Designing a nanobody against translation initiation factor IF-1

Target, translation initiation factor IF-1: MAKKDGAIEVEGRVVEPLPNAMFRIELENGHKVLAHISGKMRQHYIRILPEDRVVVELSPYDLSRGRIVYRYK

Starting nanobody (VHH): QVQLVESGGGLVQAGGSLRLSCAASGSISNLRAMGWYRQAPGKQRELVAVIYAGGLTLYADSVEGRSTISSDNAKNTVYLQLSSLKPEDTAVYYCNARIRVSPGSYETIYYWGQGTQVTVSS

Computed backbone of the complex, before any changes:
């Protein structure tokens, strides 16, 4: 479907899980962001593990935070 | 389906500057990002800089403060301005484009240019 307005999609690697379905994600340059799992992925019980490659939608209002919307296989 | 043409490499003295260009053509309507990577002899290819659709830029620590990635969306071209060049920056620089498989997909195809040599003499 259509991309949400203002979303910035980046690729990253999962560093570690955090409480409440949050994760620390490392971007390609080594910088870290915090992301929660998307509602769709939560609905389908998608597990996110360290070293997984993911797509994160970053907030245009806070580029240090986002949500995980996809996990590569 | 996508072609990338790099230019701007060459021989430059330490402390100098270069501007690399990468023009993308073909089926690029689903472009996610464009970027620059480099590979020196005997080393693995490493990120230099990437610019995402929406304007976010990321830089490797080794070039932060000495490089600027920018885009001309009308020409589907990205530029990498390198300054204060050091012999350690000597490498083949590769342009990269990341294209979504389709408008609603997160699956991504990576395209690479042929590379352009940058040589920094002391």
């Amino acid at each position: 479907m259509a991309k949400k307005d203002g979303a910035i999609e980046v690729e990253g690697r999962v560093v570690e899980p955090l409480p409440n379905a949050m994760f620390r994600i490392e971007l390609e340059n080594g910088h870290k962001v915090l992301a929660h799992i998307s509602g769709k992925m939560r609905q389908h019980y998608i597990r996110i593990l360290p070293e997984d490659r993911v797509v994160v939608e970053l907030s245009p209002y806070d580029l240090s935070r986002g949500r995980i919307v996809y996990r590569y296989k | 389906q996508v072609q990338l043409v790099e230019s701007g490499g060459g021989l430059v003295q330490a402390g100098g500057s270069l501007r690399l260009s990468c023009a993308a053509s073909g089926s690029i309507s689903n472009l996610r990002a464009m970027g620059w990577y480099r590979q020196a002899p005997g080393k693995q290819r490493e990120l230099v800089a990437v610019i995402y659709a929406g304007g976010l830029t990321l830089y490797a620590d080794s070039v932060e403060g000495r490089s600027t990635i920018s885009s001309d969306n009308a020409k589907n071209t990205v530029y990498l301005q390198l300054s204060s060049l050091k012999p350690e920056d000597t490498a083949v620089y590769y342009c990269n484009a990341r294209i979504r498989v389709s408008p609603g997909s997160y699956e991504t195809i990576y395209y690479w240019g042929q590379g352009t040599q940058v040589t920094v003499s002391s």

The site centers on an acidic strand of the target carrying Glu9, Val10 and Glu11, with Ile8 just before it, Glu28 and Asn29 in a nearby loop, and Val55, Val69, Tyr70 and Tyr72 alongside. The nanobody meets it with all three CDRs and part of its framework. Residues are numbered sequentially along each chain, not by an antibody scheme.

All structures and binding outcomes here are computed predictions, not measurements. Each variant is compared with the reference, meaning the best design so far, and every replacement is in the nanobody.

1. What does Gly54Arg do in CDR2? Prediction: it stabilizes the complex. Glycine has no steady contact with the target. Arginine lies against the target's Lys4, Asp5, Ile8 and Pro60 and hydrogen bonds to the backbone of Asp5 and Gly6, while its own backbone bonds to that of Lys3 and Lys4. Securing this N-terminal stretch seems to outweigh losses elsewhere, including the salt bridge from nanobody Arg98 to target Glu11. Gly54Arg is carried forward.

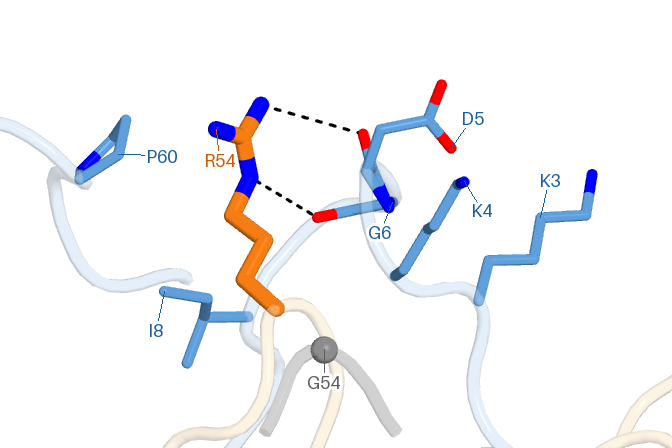
Gly54Arg with target Lys3, Lys4, Asp5, Gly6, Ile8 and Pro60; in the close-ups the old side chain is gray, the new one orange and the target's residues blue. In every panel, a dashed line is a polar contact in that particular model; a bond that most other predictions lack is treated as absent in the text.

2. How does Arg98Asn, in CDR3, fare? Prediction: the variant binds far worse. In the reference, arginine forms a salt bridge with the target's Glu28. With the shorter, uncharged asparagine, no reliable bound arrangement emerges, so new contacts cannot be described. The charge pair may help hold the nanobody in place, and Arg98 stays.

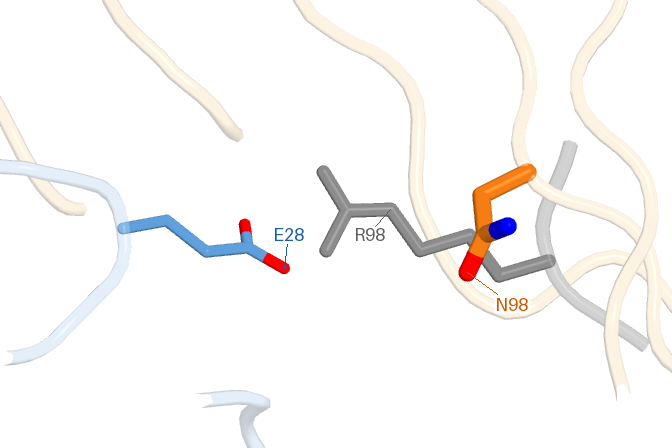
Arg98Asn with target Glu28.

3. What follows from Leu56Phe in CDR2? Prediction: the replacement is beneficial. Leucine touches only the target's Ile8, whereas phenylalanine also reaches the target's Val10, Leu58 and Leu63. These side chains form a hydrophobic patch, which the flat ring probably fills more completely. The reference now carries Gly54Arg + Leu56Phe.

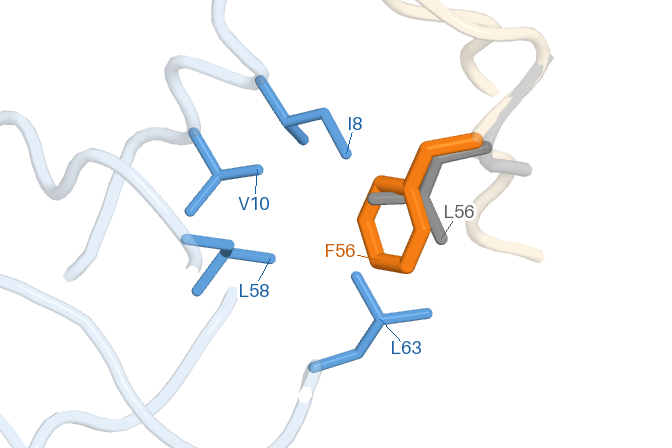
Leu56Phe with target Ile8, Val10, Leu58 and Leu63.

4. What is the effect of Ala53Ser in CDR2? Prediction: it is neutral. Serine keeps alanine's contact with the target's Gly6 and adds hydrogen bonds to the backbone of Lys3 and Ala7. Meanwhile nanobody Tyr52 loses its bond to target Glu28. The gains and the loss may cancel, and alanine is retained.

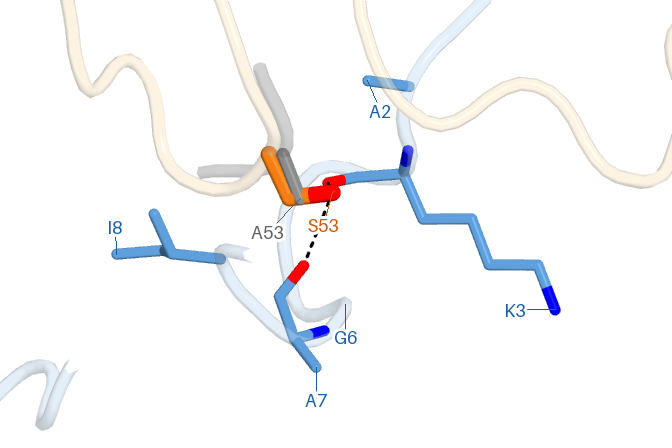
Ala53Ser with target Ala2, Lys3, Gly6, Ala7 and Ile8.

5. How does the complex respond to Tyr110Asp in CDR3? Prediction: it is stabilized. Tyrosine hydrogen bonds to the target's Glu11, while aspartate makes no lasting target contact, so any benefit is probably indirect. Nanobody Tyr52 switches its hydrogen bond from target Glu28 to Glu11, Tyr37 settles against Glu28, and Arg32 regains a bond to target Tyr72. Removing the ring may let these residues sit better. The reference becomes Gly54Arg + Leu56Phe + Tyr110Asp.

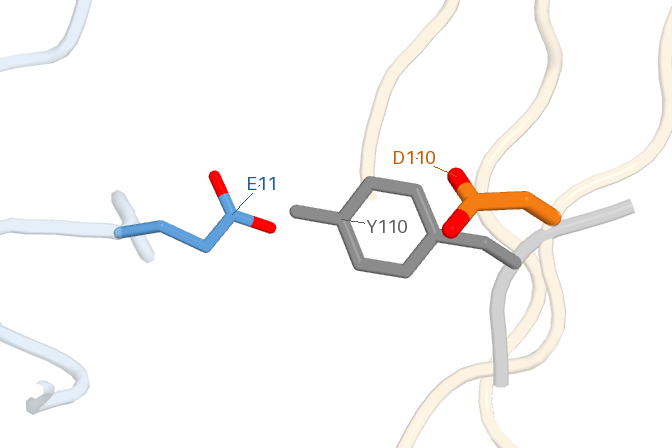
Tyr110Asp with target Glu11.

6. What happens with Arg32Met in CDR1? Prediction: binding is worse. Arginine forms salt bridges with the target's Glu9 and Glu11, hydrogen bonds to Tyr72 and rests against Val55. Methionine touches Glu11 and Val55 but has no charge to offer the glutamates, and nanobody Tyr52 also loses its bond to Glu11. Packing alone appears a poor substitute on this acidic surface, so Arg32 is kept.

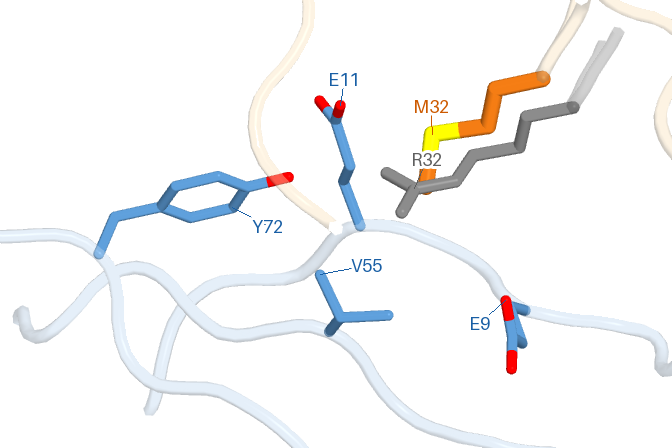
Arg32Met with target Glu9, Glu11, Val55 and Tyr72.

7. Where does Tyr52Met, in CDR2, leave the design? Prediction: it destabilizes the complex. The tyrosine ring lies over the target's Glu9 and Val10, with its hydroxyl bonded to Glu11. Methionine contacts Ile8 and Val10 without that bond, and nanobody Arg32 loses hold of target Val55 and Tyr72. The position seems to need a polar tip as well as a nonpolar surface. Tyrosine remains.

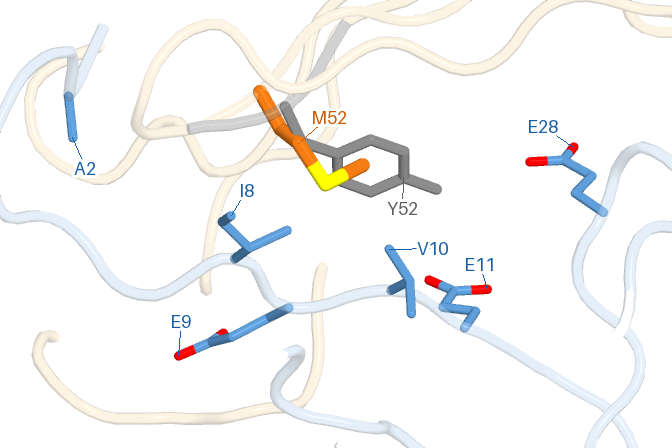
Tyr52Met with target Ala2, Ile8, Glu9, Val10, Glu11 and Glu28.

8. What comes of Glu107Phe in CDR3? Prediction: it is strongly deleterious. Glutamate hydrogen bonds to the target's Tyr70 and sits against both Tyr70 and Tyr72. Phenylalanine might seem a natural partner for those rings, but it only grazes Tyr72 and cannot supply the side-chain hydrogen bond. Losing the grip on Tyr70 is a likely cause, and the variant is set aside.

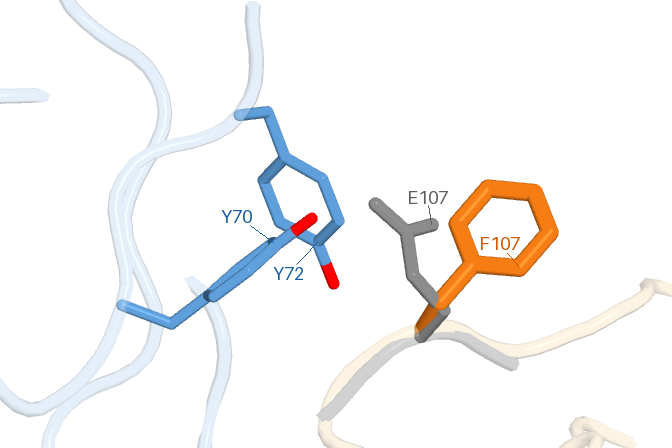
Glu107Phe with target Tyr70 and Tyr72.

9. What does Phe56Trp do in CDR2? Prediction: the complex is greatly destabilized. Phenylalanine nestles among the target's Ile8, Val10, Leu58 and Leu63, whereas the tryptophan variant cannot be placed on the target with confidence. The larger double ring may not fit this patch, although no trustworthy structure shows a clash. Phe56 stays.

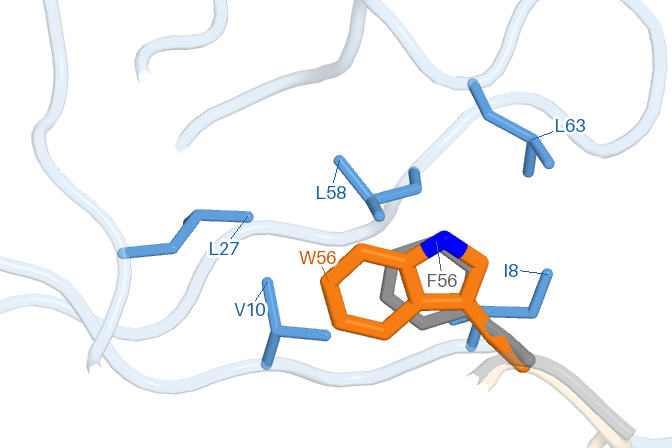
Phe56Trp laid onto the reference's pose, with target Ile8, Val10, Leu27, Leu58 and Leu63.

10. How does Tyr52Glu fare in CDR2? Prediction: this variant binds far worse. Glutamate touches the target's Ile8 and bonds to the backbone of Glu9, but gives up tyrosine's contacts with Val10 and Glu11. The salt bridge from nanobody Arg32 to Glu9 also breaks. Beyond the loss of the ring, a negative charge is probably unwelcome beside the target's glutamates. The reference is unchanged.

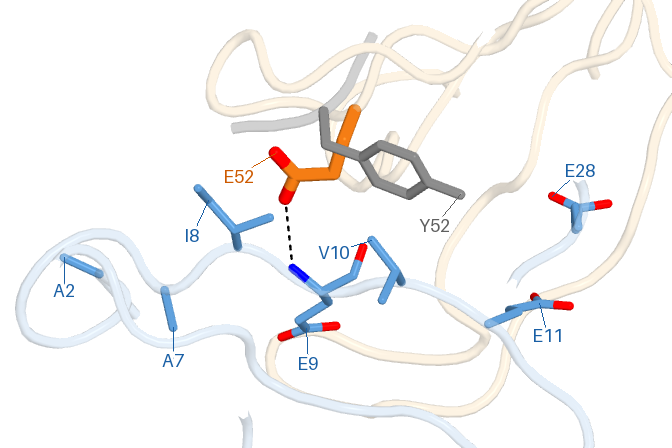
Tyr52Glu with target Ala2, Ala7, Ile8, Glu9, Val10, Glu11 and Glu28.

11. What is the result of Arg100Gln in CDR3? Prediction: the replacement is deleterious. Arginine makes a salt bridge with the target's Glu9, which the shorter, neutral glutamine hardly reaches. Nanobody Arg32 also loses its contacts with target Val55 and Tyr72. Glu9 appears to favor a second positive partner alongside Arg32, and Arg100 is retained.

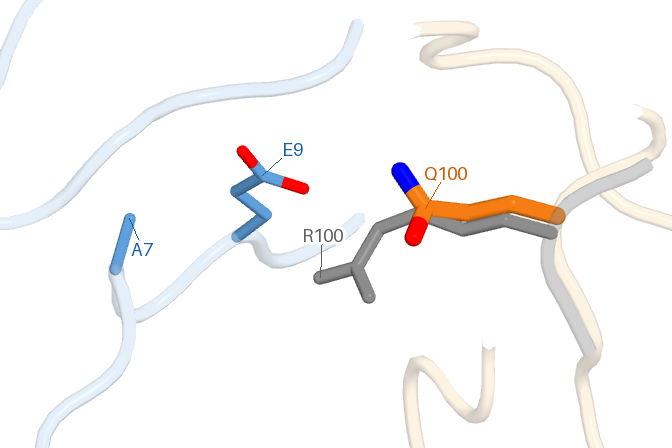
Arg100Gln with target Ala7 and Glu9.

12. What follows from Tyr59Ile in CDR2? Prediction: binding is essentially unchanged. Both residues hydrogen bond to the target's Asn29 through their own backbone. Such a bond does not depend on the tyrosine ring, which plausibly explains the tolerance. With no predicted gain, the reference keeps Tyr59.

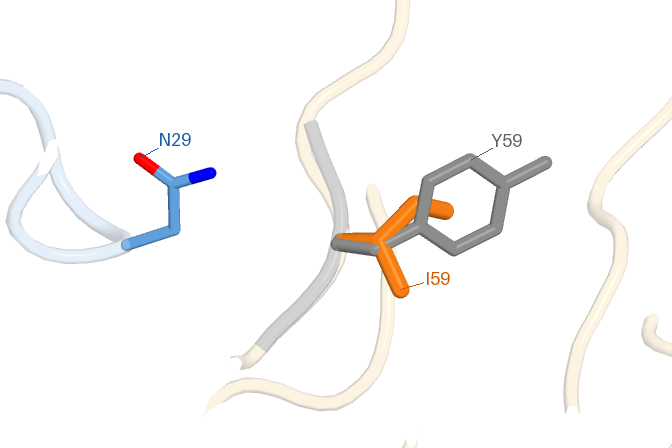
Tyr59Ile with target Asn29.

13. What happens with Phe56Met in CDR2? Prediction: it strongly destabilizes the complex. Methionine touches the same target residues as phenylalanine, namely Ile8, Val10, Leu58 and Leu63, so these contacts do not explain the result. Nearby, nanobody Tyr52, Ala53 and Arg54 lose contacts with target Glu11, Gly6 and Lys3, respectively. A rigid ring of the right size may brace CDR2 better than a flexible chain. Phenylalanine is kept.

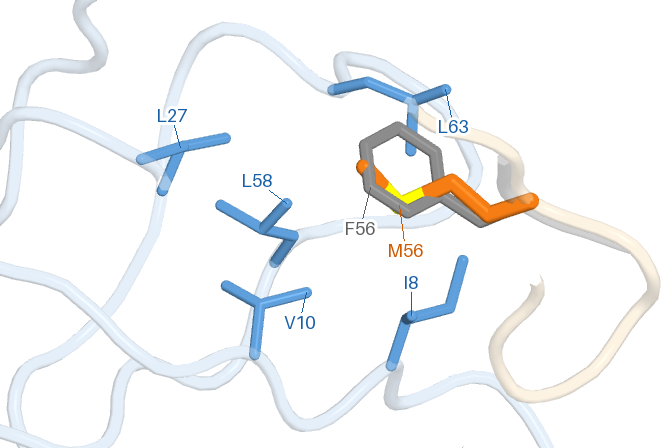
Phe56Met with target Ile8, Val10, Leu27, Leu58 and Leu63.

14. What effect does Arg98Ala have in CDR3? Prediction: binding is far worse. In the current reference, arginine forms salt bridges with both Glu11 and Glu28 of the target. Alanine keeps no stable contact, the nanobody shifts on the target, and its Arg32 loses the salt bridge to Glu9. Together with the asparagine variant, this suggests that a long, positive side chain here anchors the interface. Arg98 remains.

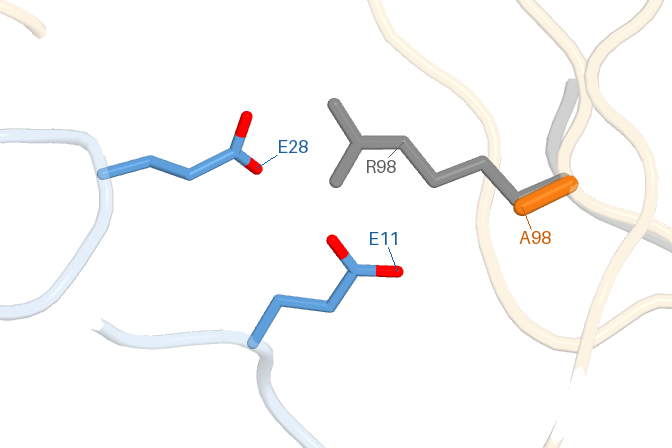
Arg98Ala with target Glu11 and Glu28.

15. How does the complex respond to Ala53Tyr in CDR2? Prediction: it is destabilized. Tyrosine keeps the contact with the target's Gly6, adds one with Lys3 and bonds to the backbone of Lys4. However, neighboring nanobody Arg54 loses its backbone bond to Lys3 and its packing against Lys4 and Asp5. The bulky ring seems to compete with Arg54 for the same stretch of target, and it is not adopted.

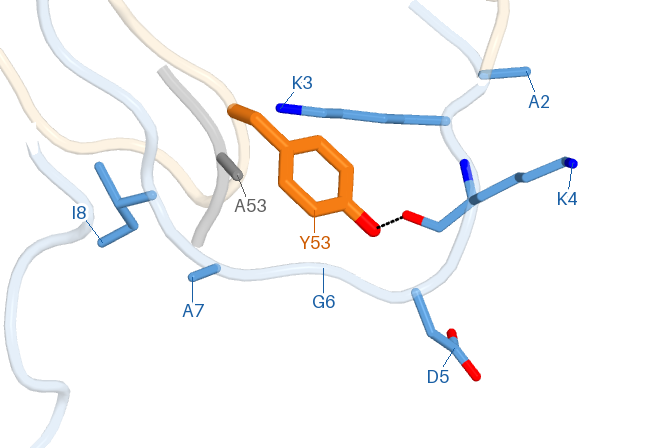
Ala53Tyr with target Ala2, Lys3, Lys4, Asp5, Gly6, Ala7 and Ile8.

16. What does Ala53Lys do at the same position? Prediction: the replacement is neutral. Lysine extends alanine's contact with the target's Gly6 to Asp5 and Ala7, without forming a salt bridge. Nanobody Leu31 and Met34 lose their contacts at the target's N-terminal tip. A slender, flexible chain may fit more easily than a ring, but it brings no predicted advantage, so Ala53 stays.

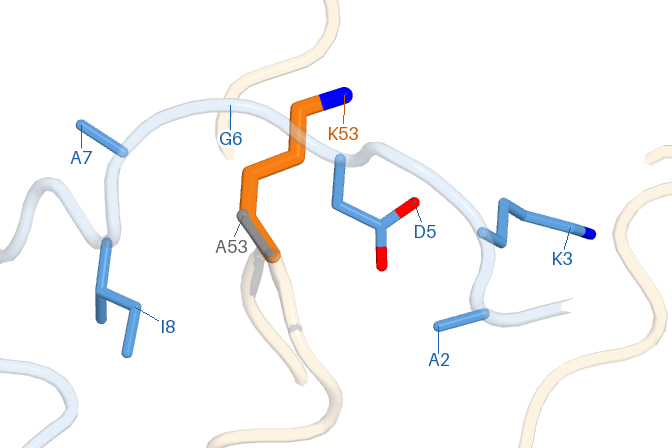
Ala53Lys with target Ala2, Lys3, Asp5, Gly6, Ala7 and Ile8.

17. What comes of Tyr52Trp in CDR2? Prediction: it is strongly deleterious. Tryptophan lies against the target's Ile8 and Val10 and bonds to the backbone of Glu9, but tyrosine's hydrogen bond to Glu11 is gone. Nanobody Arg32 also loses contact with target Val55. An aromatic ring alone is apparently not enough; tyrosine's size and hydroxyl probably both matter. The reference stands.

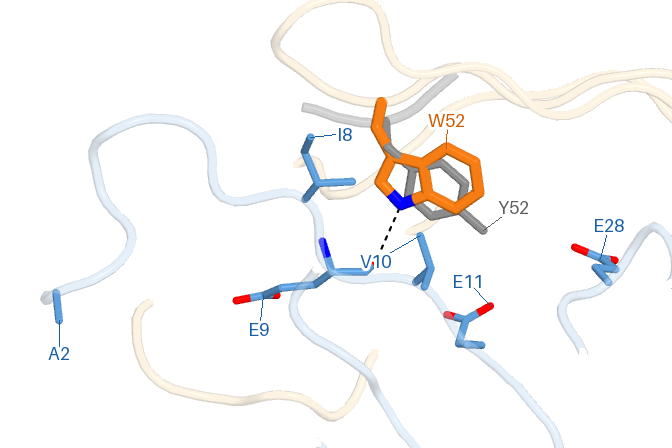
Tyr52Trp with target Ala2, Ile8, Glu9, Val10, Glu11 and Glu28.

18. How does Tyr106Arg fare in CDR3? Prediction: the variant binds worse. Tyrosine rests against the target's Glu9, Val55, Val69 and Tyr70. Arginine keeps the last three, forms a salt bridge with Glu9 and adds a backbone hydrogen bond to Tyr72, so its own contacts do not account for the decline. A ring may suit this largely nonpolar surface better, especially as nanobody Arg32 and Arg100 already pair with Glu9. Tyr106 is retained.

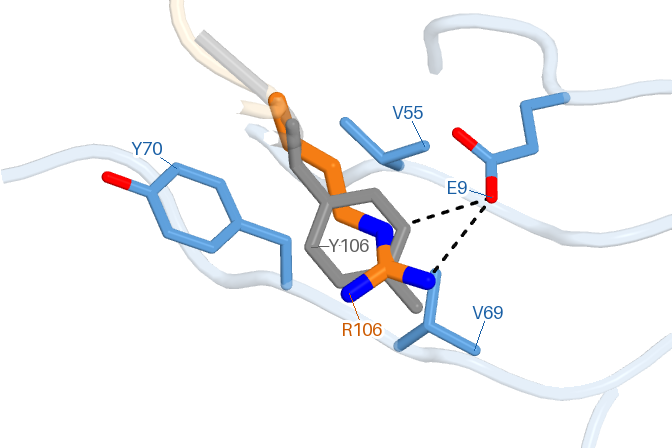
Tyr106Arg with target Glu9, Val55, Val69 and Tyr70.

19. What is the effect of Tyr52Ser in CDR2? Prediction: the complex is greatly destabilized. No dependable bound structure is obtained for this variant. Serine has a hydroxyl, but is probably too short to cover the target's Glu9 and Val10 and reach Glu11 as tyrosine does. Tyr52 stays.

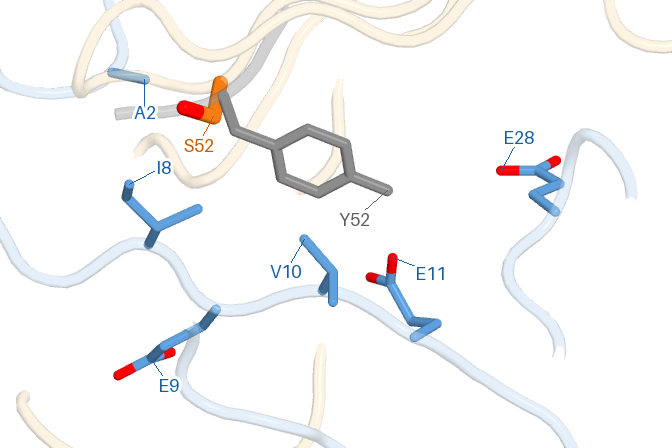
Tyr52Ser laid onto the reference's pose, with target Ala2, Ile8, Glu9, Val10, Glu11 and Glu28.

The best design overall is Gly54Arg + Leu56Phe + Tyr110Asp. It is predicted to bind far better than the starting nanobody, and its interface is modelled with confidence.

Final nanobody: QVQLVESGGGLVQAGGSLRLSCAASGSISNLRAMGWYRQAPGKQRELVAVIYARGFTLYADSVEGRSTISSDNAKNTVYLQLSSLKPEDTAVYYCNARIRVSPGSYETIDYWGQGTQVTVSS

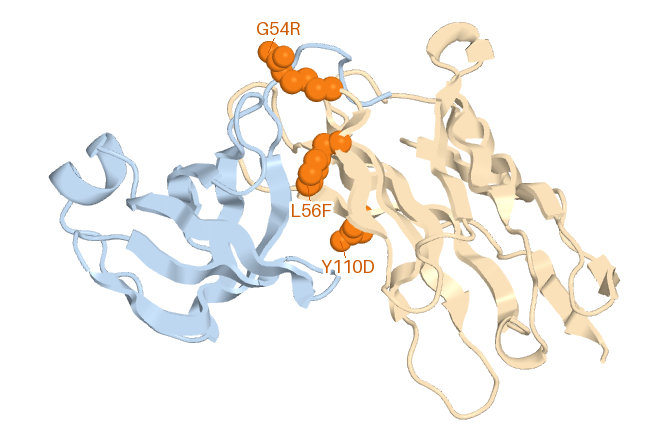
The whole final complex, with the target pale blue, the nanobody pale orange and the side chains that differ from the start as orange spheres.

What does this target want from a binder? The predictions favor long, positive side chains facing its glutamates: nanobody Arg32 for Glu9 and Glu11, Arg98 for Glu11 and Glu28, and Arg100 for Glu9. In CDR2 they favor Arg54 along the target's N-terminal stretch, Phe56 on the hydrophobic patch around target Ile8 and Val10, and Tyr52, whose ring covers the acidic strand while its hydroxyl reaches Glu11. In CDR3 they favor Tyr106 against target Val55, Val69 and Tyr70, and Glu107 as a hydrogen-bonding partner for Tyr70.

Elsewhere there is more freedom. Nanobody position 110 is predicted to do better with aspartate than tyrosine, despite losing its direct contact. Position 59 binds through its backbone and accepts isoleucine, while position 53 accepts alanine, serine or lysine.

The predictions argue against neutral replacements for the arginines at nanobody positions 32, 98 and 100, a bulky ring at 53, arginine at 106 and phenylalanine at 107. They also disfavor trading Tyr52 or Phe56 for any of the larger, smaller or more flexible side chains tried. A new contact is most promising when the neighboring residues can keep theirs.